# Substitutions in a minibinder against COMM domain containing 8

The starting design is an 82-residue, three-helix minibinder modelled against COMM domain containing 8.

Target sequence: MLQLLEKLPPGRALEFLHNIVDGICGRGYPRYQDYSGVWSLAEWMEVLEETRTYFKTAVGKNVTDEEAVQQMNELNANYQEAIIKCLKARKEEIRNALVETVNAISSAQLQDFDWQLKLALSSDKISMLQMPLLNLDLDVRENGEIKPISIEMNKEELQNLINALEAANKIVLQLK

Starting binder sequence: SEKQVKIVQTILKAILKVLIFIAANSGSEKREEDVNILEDVYYSALDPKELTDEEYEFYVKIGDRFFKGAKKAYKELDKLEN

Here is the predicted structure of the unmutated complex.
């Protein structure tokens, strides 16, 4: 449990944990790019979700310090100490966030999107090449503002997106 | 209902994981800003809340439009490369 924390230097552990708790309490989560030298994107999403879930569960079940240590007995003691320290310091704050049940503290929503086909021009010494590219325009509503995002992708990236959506659809059908 | 929340969560997480990956590996000058905004949508999907029937229908429709649009865009892109 939480083994991915050990990729982070121990001296940065407490800061990271407080930043996750800040996210739980609605003050914003830490950003991937601040930790991209530590975790890959896939690992980042996993460690963020695991750490977040741990704090919410530990506070929700009112876990003692001794129980918390046993849950993390495979972690290096430096990381265990940081977790316990953060839990002790932030427990009431987390409890208040859980009781309010308003977990949409920083709500961001995908509002709309549009697909546009583009031609990218490239050249070499003797010819010009036109390469078709797909542009996805997104509108995200965040804190009452619409924030536009434009993502360019090639055919391979689009296929990866389709594959992920097909996998998600199978899961959705099983939930019905 | 819990089922409806899980369905919407599944749809949004699938879309956002891939989009964040694509945006993070882009050469855009807005890369950092775009990734941050997409991360915020992803984080919102991690914290399930009750959905009205209207909100549920909206997200299901968005997911369906996105999936169908992606497949249509793939076919059009494939035609241009041939």
């Amino acid at each position: 449990m939480l083994q991915l924390l050990e990729k982070l230097p121990p001296g940065r552990a407490l800061e990271f944990l407080h930043n996750i708790v800040d996210g739980i309490c609605g003050r914003g989560y830490p950003r991937y790019q601040d930790y991209s030298g530590v975790w890959s994107l896939a690992e980042w999403m996993e460690v963020l979700e695991e750490t977040r879930t741990y704090f919410k569960t530990a506070v929700g079940k009112n876990v003692t310090d001794e129980e918390a240590v046993q849950q993390m007995n495979e972690l290096n003691a430096n990381y265990q100490e940081a977790i316990i320290k953060c839990l002790k310091a932030r427990k009431e704050e987390i409890r208040n966030a859980l009781v309010e049940t308003v977990n949409a503290i920083s709500s961001a929503q995908l509002q709309d999107f549009d697909w546009q086909l583009k031609l990218a021009l490239s050249s070499d010494k003797i010819s010009m090449l036109q390469m078709p590219l797909l542009n996805l325009d997104l509108d995200v509503r965040e804190n009452g503002e619409i924030k536009p995002i434009s993502i360019e992708m090639n055919k391979e990236e689009l296929q990866n997106l389709i594959n992920a959506l097909e996998a998600a659809n199978k899961i959705v059908l099983q939930l019905k | 209902s819990e089922k409806q929340v899980k369905i919407v969560q599944t749809i949004l997480k699938a879309i956002l994981k891939v989009l964040i990956f694509i945006a993070a590996n882009s050469g855009s000058e807005k890369r950092e800003e775009d990734v941050n905004i997409l991360e915020d949508v992803y984080y919102s999907a991690l914290d399930p809340k009750e959905l009205t029937d209207e909100e549920y229908e909206f997200y299901v429709k968005i997911g369906d439009r996105f999936f169908k649009g992606a497949k249509k865009a793939y076919k059009e892109l494939d035609k241009l490369e041939n």

Binder helix 1 lies along the target's C-terminal helix and reaches target L41 and M45. Helix 2 meets the target's strands and the region from Y29 to K56. Helix 3 covers a largely hydrophobic surface that includes target F113, W115, L134 and I162.

All structures and effects described here come from computation, and none has been checked by experiment. Each step is compared with the parent, the best design so far.

## Step 1: V41->L

V41->L is predicted to be harmless, with no gain, so the parent stays. In helix 2, valine touches target A108 and V140. The longer leucine also reaches Q109 and L110, but this wider contact does not lift the ranking.

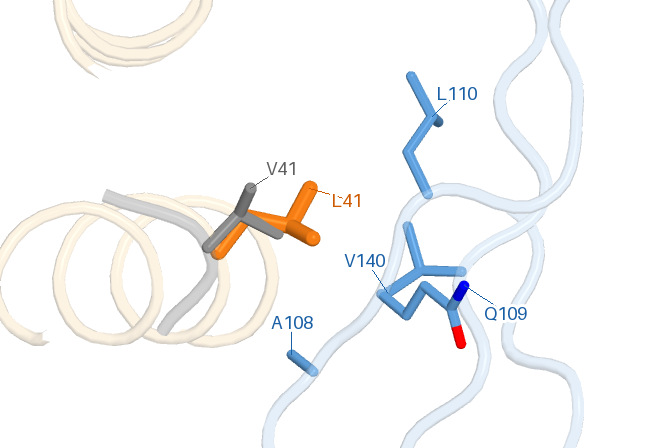
V41->L beside target A108, Q109, L110 and V140, with the old side chain gray, the new one orange and target residues blue. These views use one predicted model apiece and draw its polar contacts as dashes; the discussion ignores those that don't recur across predictions.

## Step 2: Y74->F

Y74->F ranks about level with the parent and is not kept. This helix 3 ring still rests against target K155, L158, Q159 and I162. Removing the hydroxyl costs a hydrogen bond to Q159, which therefore seems to contribute little.

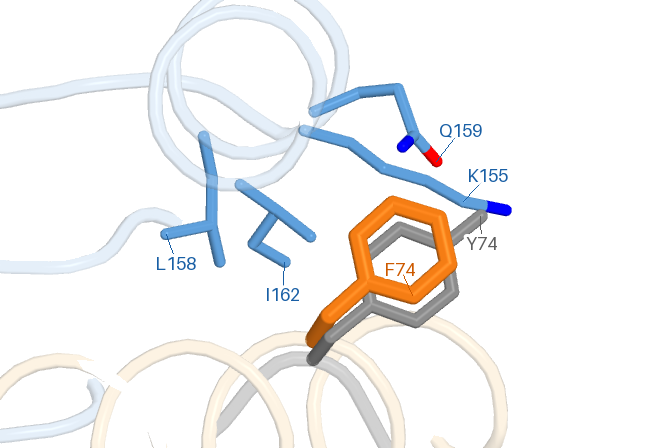
Y74->F among target K155, L158, Q159 and I162.

## Step 3: L16->F + V18->K

The predicted effect of L16->F + V18->K is positive, and both helix 1 substitutions are carried forward. Binder L16 has no steady partner, whereas phenylalanine reaches target L110. Lysine keeps valine's contact with target L161 and adds A164, plausibly through its long hydrocarbon stem.

Elsewhere, binder L38, I62 and F67 gain contacts, while binder I15 loses target L165. Fuller packing may explain the gain, but neither substitution can be credited separately.

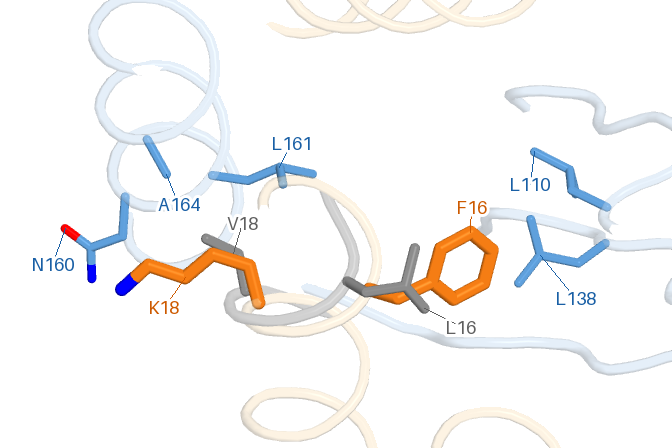
L16->F + V18->K with target L110, L138, N160, L161 and A164.

## Step 4: D34->N + V41->L

D34->N + V41->L ranks better and becomes the parent. In helix 2, asparagine retains aspartate's contact with target I149 and adds a hydrogen bond to the backbone of S150. Its amide can donate such a bond, which a carboxylate cannot. Binder L41 again extends to target Q109 and L110.

Since V41->L alone is neutral in step 1, asparagine is the likelier contributor, although the parent differs and the two may cooperate.

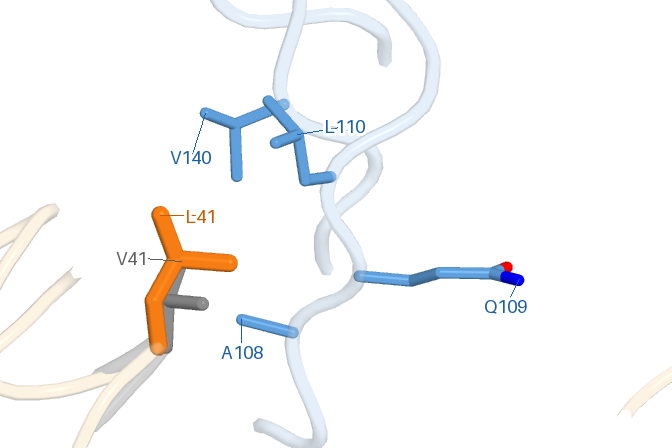
V41->L with target A108, Q109, L110 and V140.

## Step 5: A70->Y

A70->Y is predicted to impair binding and is dropped. The helix 3 alanine fits against target W115 and I162. Tyrosine keeps I162 and reaches L134, L136, L158 and L161, but loses W115.

Binder F66 also loses target W115, and binder A73 loses target L134. The large ring probably crowds a site suited to a methyl group, disturbing its neighbours despite the added contacts.

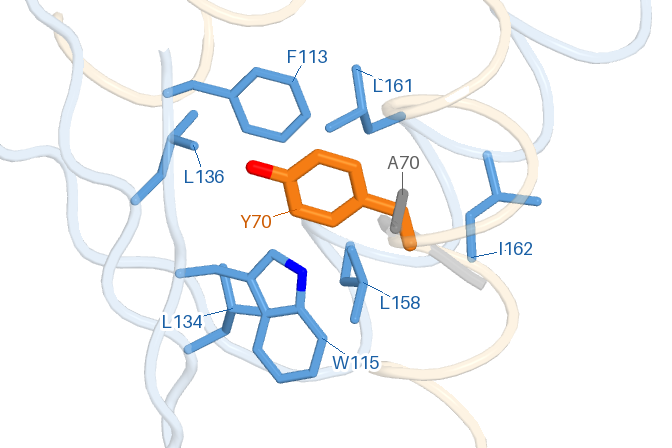
A70->Y amid target W115, L134, L136, L158, L161 and I162.

## Step 6: K6->V

K6->V is predicted to be tolerated, leaving the parent in place. Both side chains touch target L175 from helix 1, suggesting that this contact needs no positive charge.

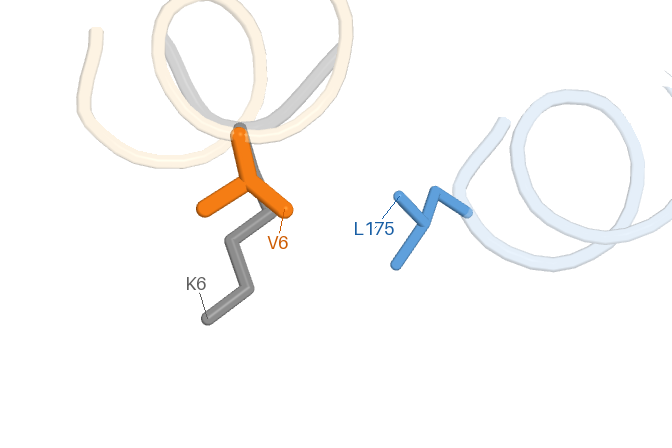
K6->V next to target L175.

## Step 7: F66->M + L77->I

With F66->M + L77->I, the ranking hardly moves, and neither is retained. In helix 3, methionine preserves the ring's contacts with target F113, W115, L136 and L165 but loses L161. Isoleucine holds target L117, P132 and K155 while giving up L133. Both sites appear to accept another hydrophobic shape.

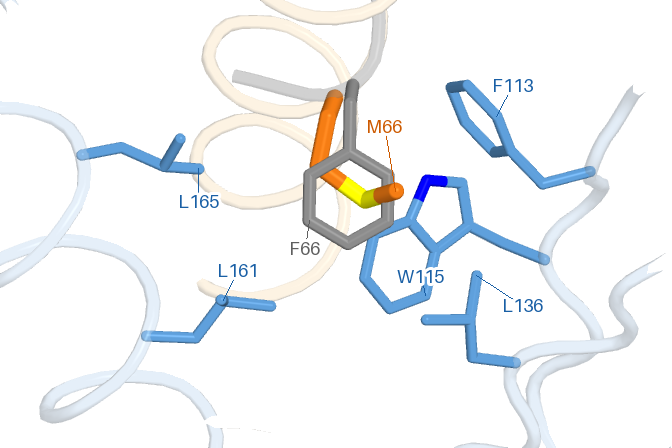
F66->M against target F113, W115, L136, L161 and L165.

## Step 8: F58->H + I62->L

The predicted effect of F58->H + I62->L is neutral, so the parent stands. Histidine loses phenylalanine's contact with target Q111, while leucine meets target L110 and F113 just as isoleucine does. The Q111 contact from helix 3 looks dispensable.

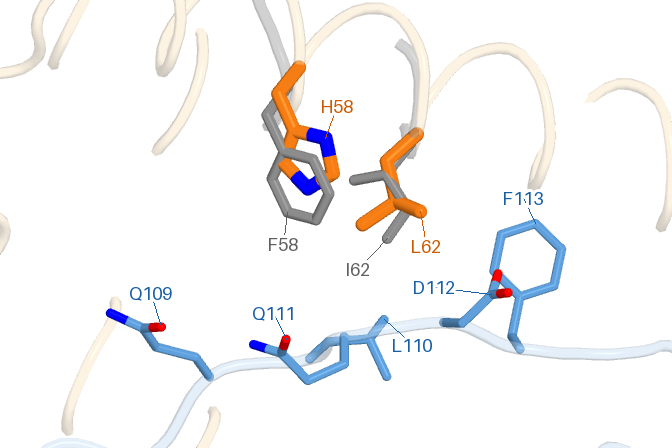
F58->H + I62->L along target Q109 to F113.

## Step 9: K6->Y + Y59->F

K6->Y + Y59->F ranks alongside the parent and is set aside. Tyrosine takes over lysine's contact with target L175. In helix 3, binder F59 stays against target Q109 without tyrosine's hydrogen bond, another hydroxyl that seems to matter little.

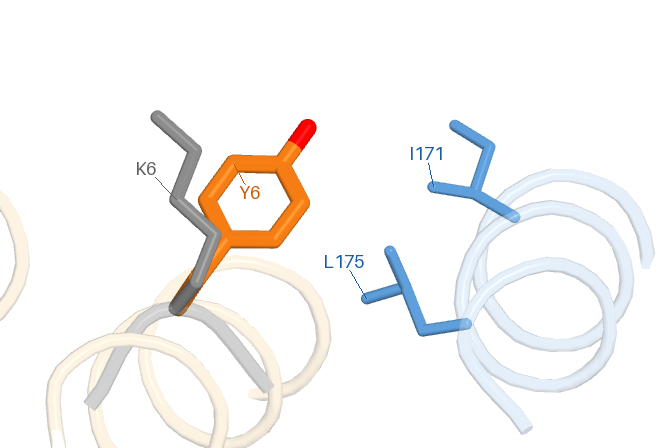
K6->Y near target I171 and L175.

## Step 10: Q4->R + I62->L

Q4->R + I62->L is predicted to be harmless but does not replace the parent. Neither glutamine nor arginine steadily engages the target from position 4 of helix 1. Binder L62 again preserves the contacts with target L110 and F113, consistent with the two isomers being interchangeable here.

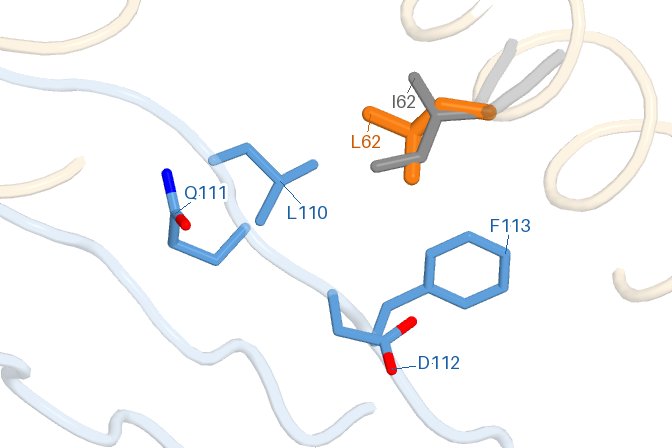
I62->L beside target L110, Q111, D112 and F113.

## Step 11: I20->A

I20->A is predicted to be damaging, so isoleucine stays. From helix 1 it rests on target L41, whereas alanine only grazes target L41 and M45. The shorter side chain probably leaves this hydrophobic patch poorly covered. A new hydrogen bond from binder Y43 to target W44 does not make up the difference.

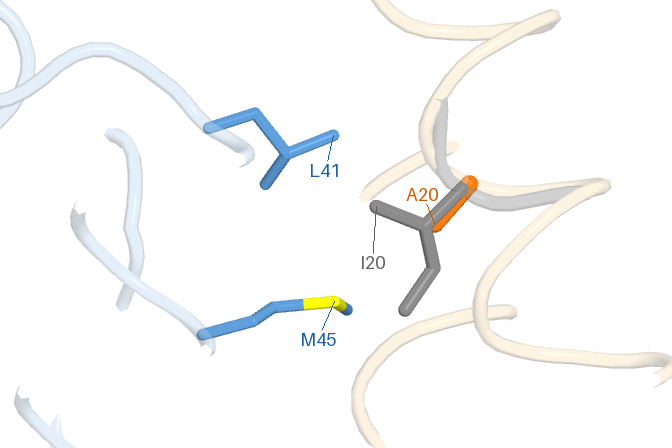
I20->A facing target L41 and M45.

## Step 12: L19->K + D78->R

L19->K + D78->R ranks far worse and is discarded. In the parent, L19 of helix 1 nestles against target L136 and I151, and D78 of helix 3 forms a salt bridge with target K155.

The variant cannot be placed reliably on the target, so its contacts are unknown. Lysine would plausibly bury a charge among hydrophobic residues, and arginine would face a like charge. Either or both could be responsible.

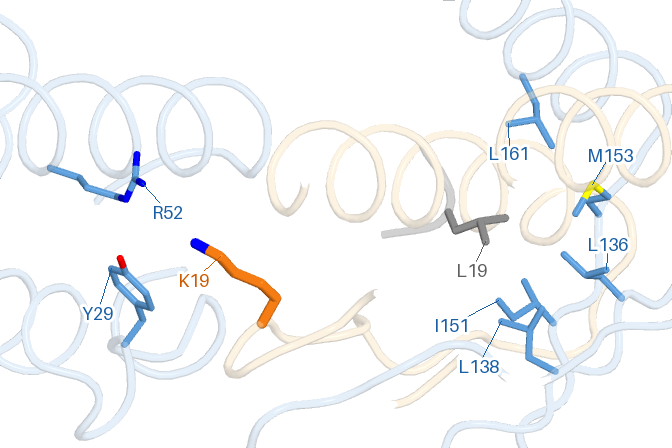
L19->K laid onto the parent's pose, with target L136, L138, I151, M153 and L161.

## Step 13: A14->Q + L77->S

A14->Q + L77->S leaves the ranking essentially unchanged and is not adopted. In helix 1, glutamine firms up alanine's glancing contact with target A168. Serine loses leucine's contacts with target L117, P132 and L133, keeps K155 and picks up L134. Binder position 77 may be permissive, or the two changes may offset each other.

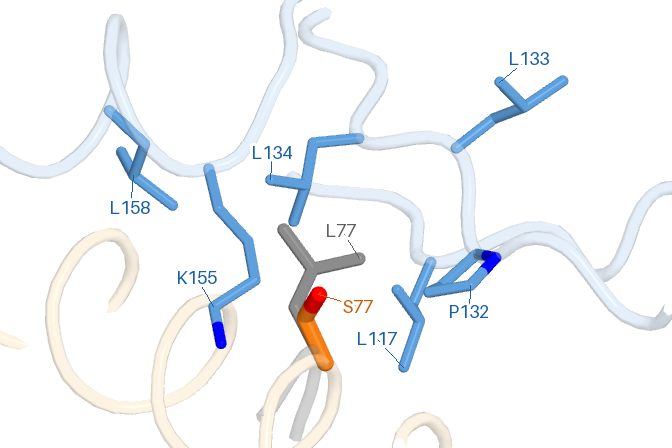
L77->S with target L117, P132, L133, L134 and K155.

## Step 14: P48->L

P48->L is predicted to be advantageous and joins the parent. The proline, in the loop between helices 2 and 3, has no steady target contact, and leucine only brushes target N103. Direct contact hardly explains the gain.

Nearby, binder S44 settles against target S107 and A108, and binder D47 against target Y29, while binder Y43 loses its hydrogen bond to the backbone of target P30. Removing proline's backbone constraint may let this segment seat better.

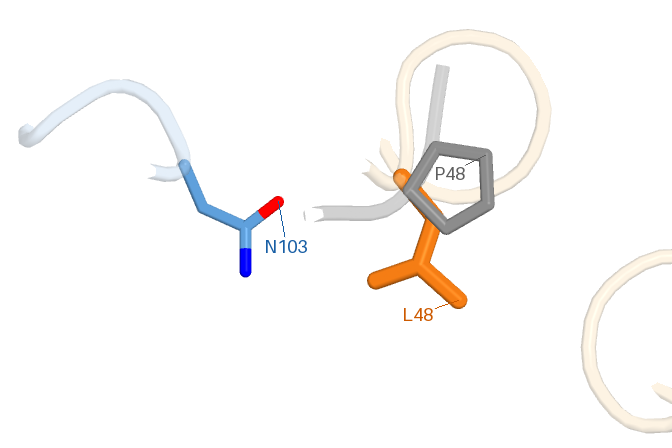
P48->L near target N103.

## Step 15: E50->D + F66->M

E50->D + F66->M is predicted to be tolerated, and the parent is unchanged. The shorter loop aspartate loses target T101 but keeps a backbone hydrogen bond to N103, which needs no particular side-chain length. Methionine again retains the phenylalanine's partners apart from target L161.

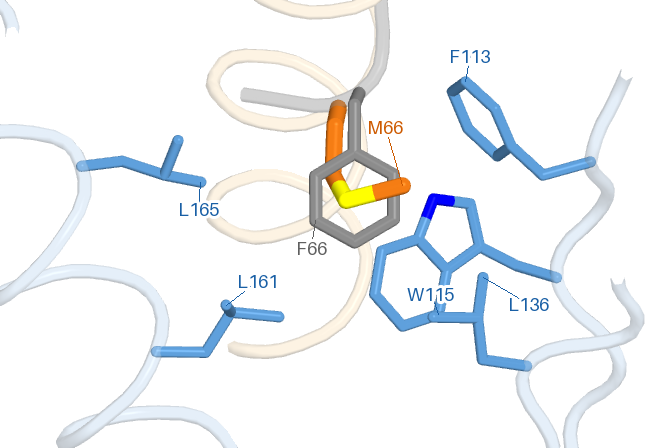
F66->M among target F113, W115, L136, L161 and L165.

## Step 16: L48->F + Y74->F

For L48->F + Y74->F, the predicted effect is negligible, and neither is kept. In the loop, phenylalanine skims target N103 as leucine does, fitting the idea that losing proline matters more than the replacement's shape. Binder F74 again keeps tyrosine's ring contacts without the hydrogen bond to target Q159.

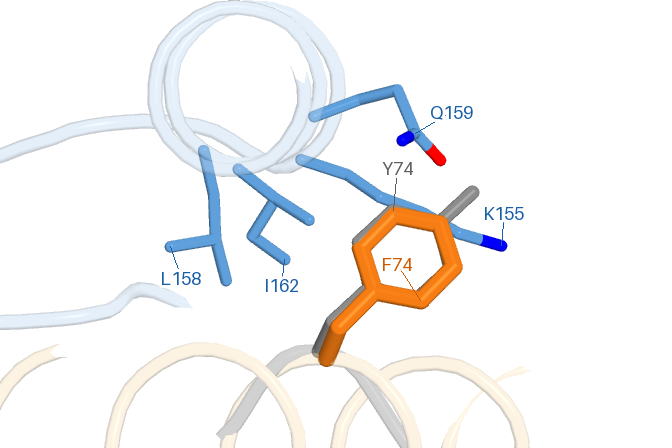
Y74->F beside target K155, L158, Q159 and I162.

## Step 17: E32->M + L80->F

E32->M + L80->F ranks about the same as the parent, which is retained. In helix 2, methionine loses glutamate's hydrogen bond to target Q33 but touches both Q33 and Y32. Near the end of helix 3, phenylalanine keeps target P132 and exchanges L117 for L119. These look like even trades.

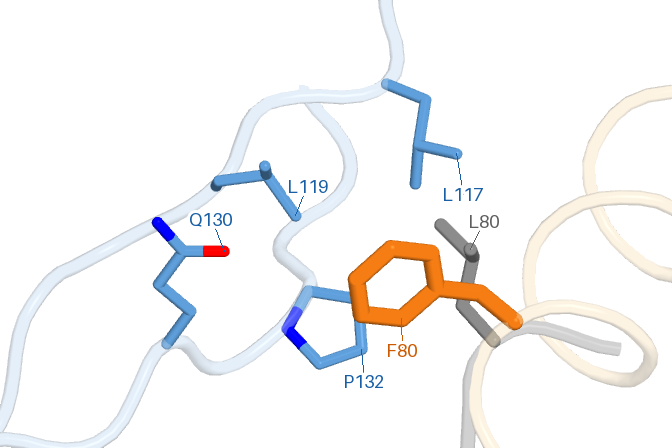
L80->F with target L117, L119, Q130 and P132.

## The best design and what the target wants

The best design comes from step 14 and carries L16->F + V18->K + D34->N + V41->L + P48->L. It ranks far better than the start, and its interface is predicted with confidence.

Final binder sequence: SEKQVKIVQTILKAIFKKLIFIAANSGSEKREENVNILEDLYYSALDLKELTDEEYEFYVKIGDRFFKGAKKAYKELDKLEN

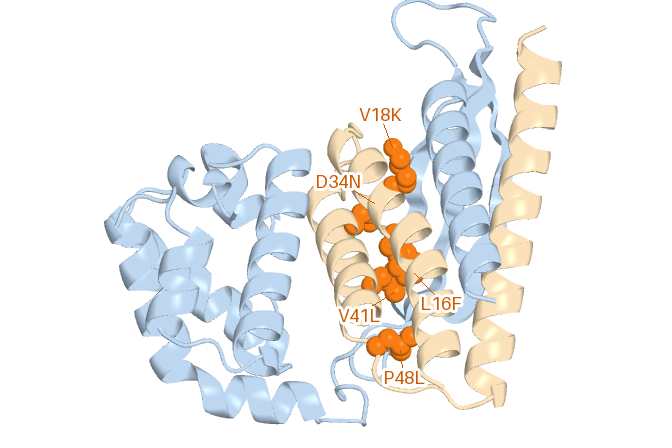
The final complex, with the target pale blue, the binder pale orange and side chains that differ from the start as orange spheres.

The predictions favor broad hydrophobic coverage with side chains sized to each site. On helix 1, that means L19 against target L136 and I151, and I20 over target L41 and M45. Binder F16 and K18 are favored as a pair, as are N34 and L41 on helix 2, which supply a hydrogen bond and nonpolar contact along the target's strands. At binder loop position 48, leucine is preferred to proline, and phenylalanine appears to serve too.

On helix 3, the predictions favor a small residue at 70 beside a sizeable hydrophobic one at 66, either phenylalanine or methionine, both against target W115. Binder positions 6, 32, 58, 62, 77 and 80 accept the alternatives tried, and the hydroxyls at 59 and 74 appear optional.

The changes to avoid are a bulky ring at binder position 70, trimming position 20 to alanine, and the combination of positive charges at 19 and 78, where the target offers a hydrophobic patch and a lysine.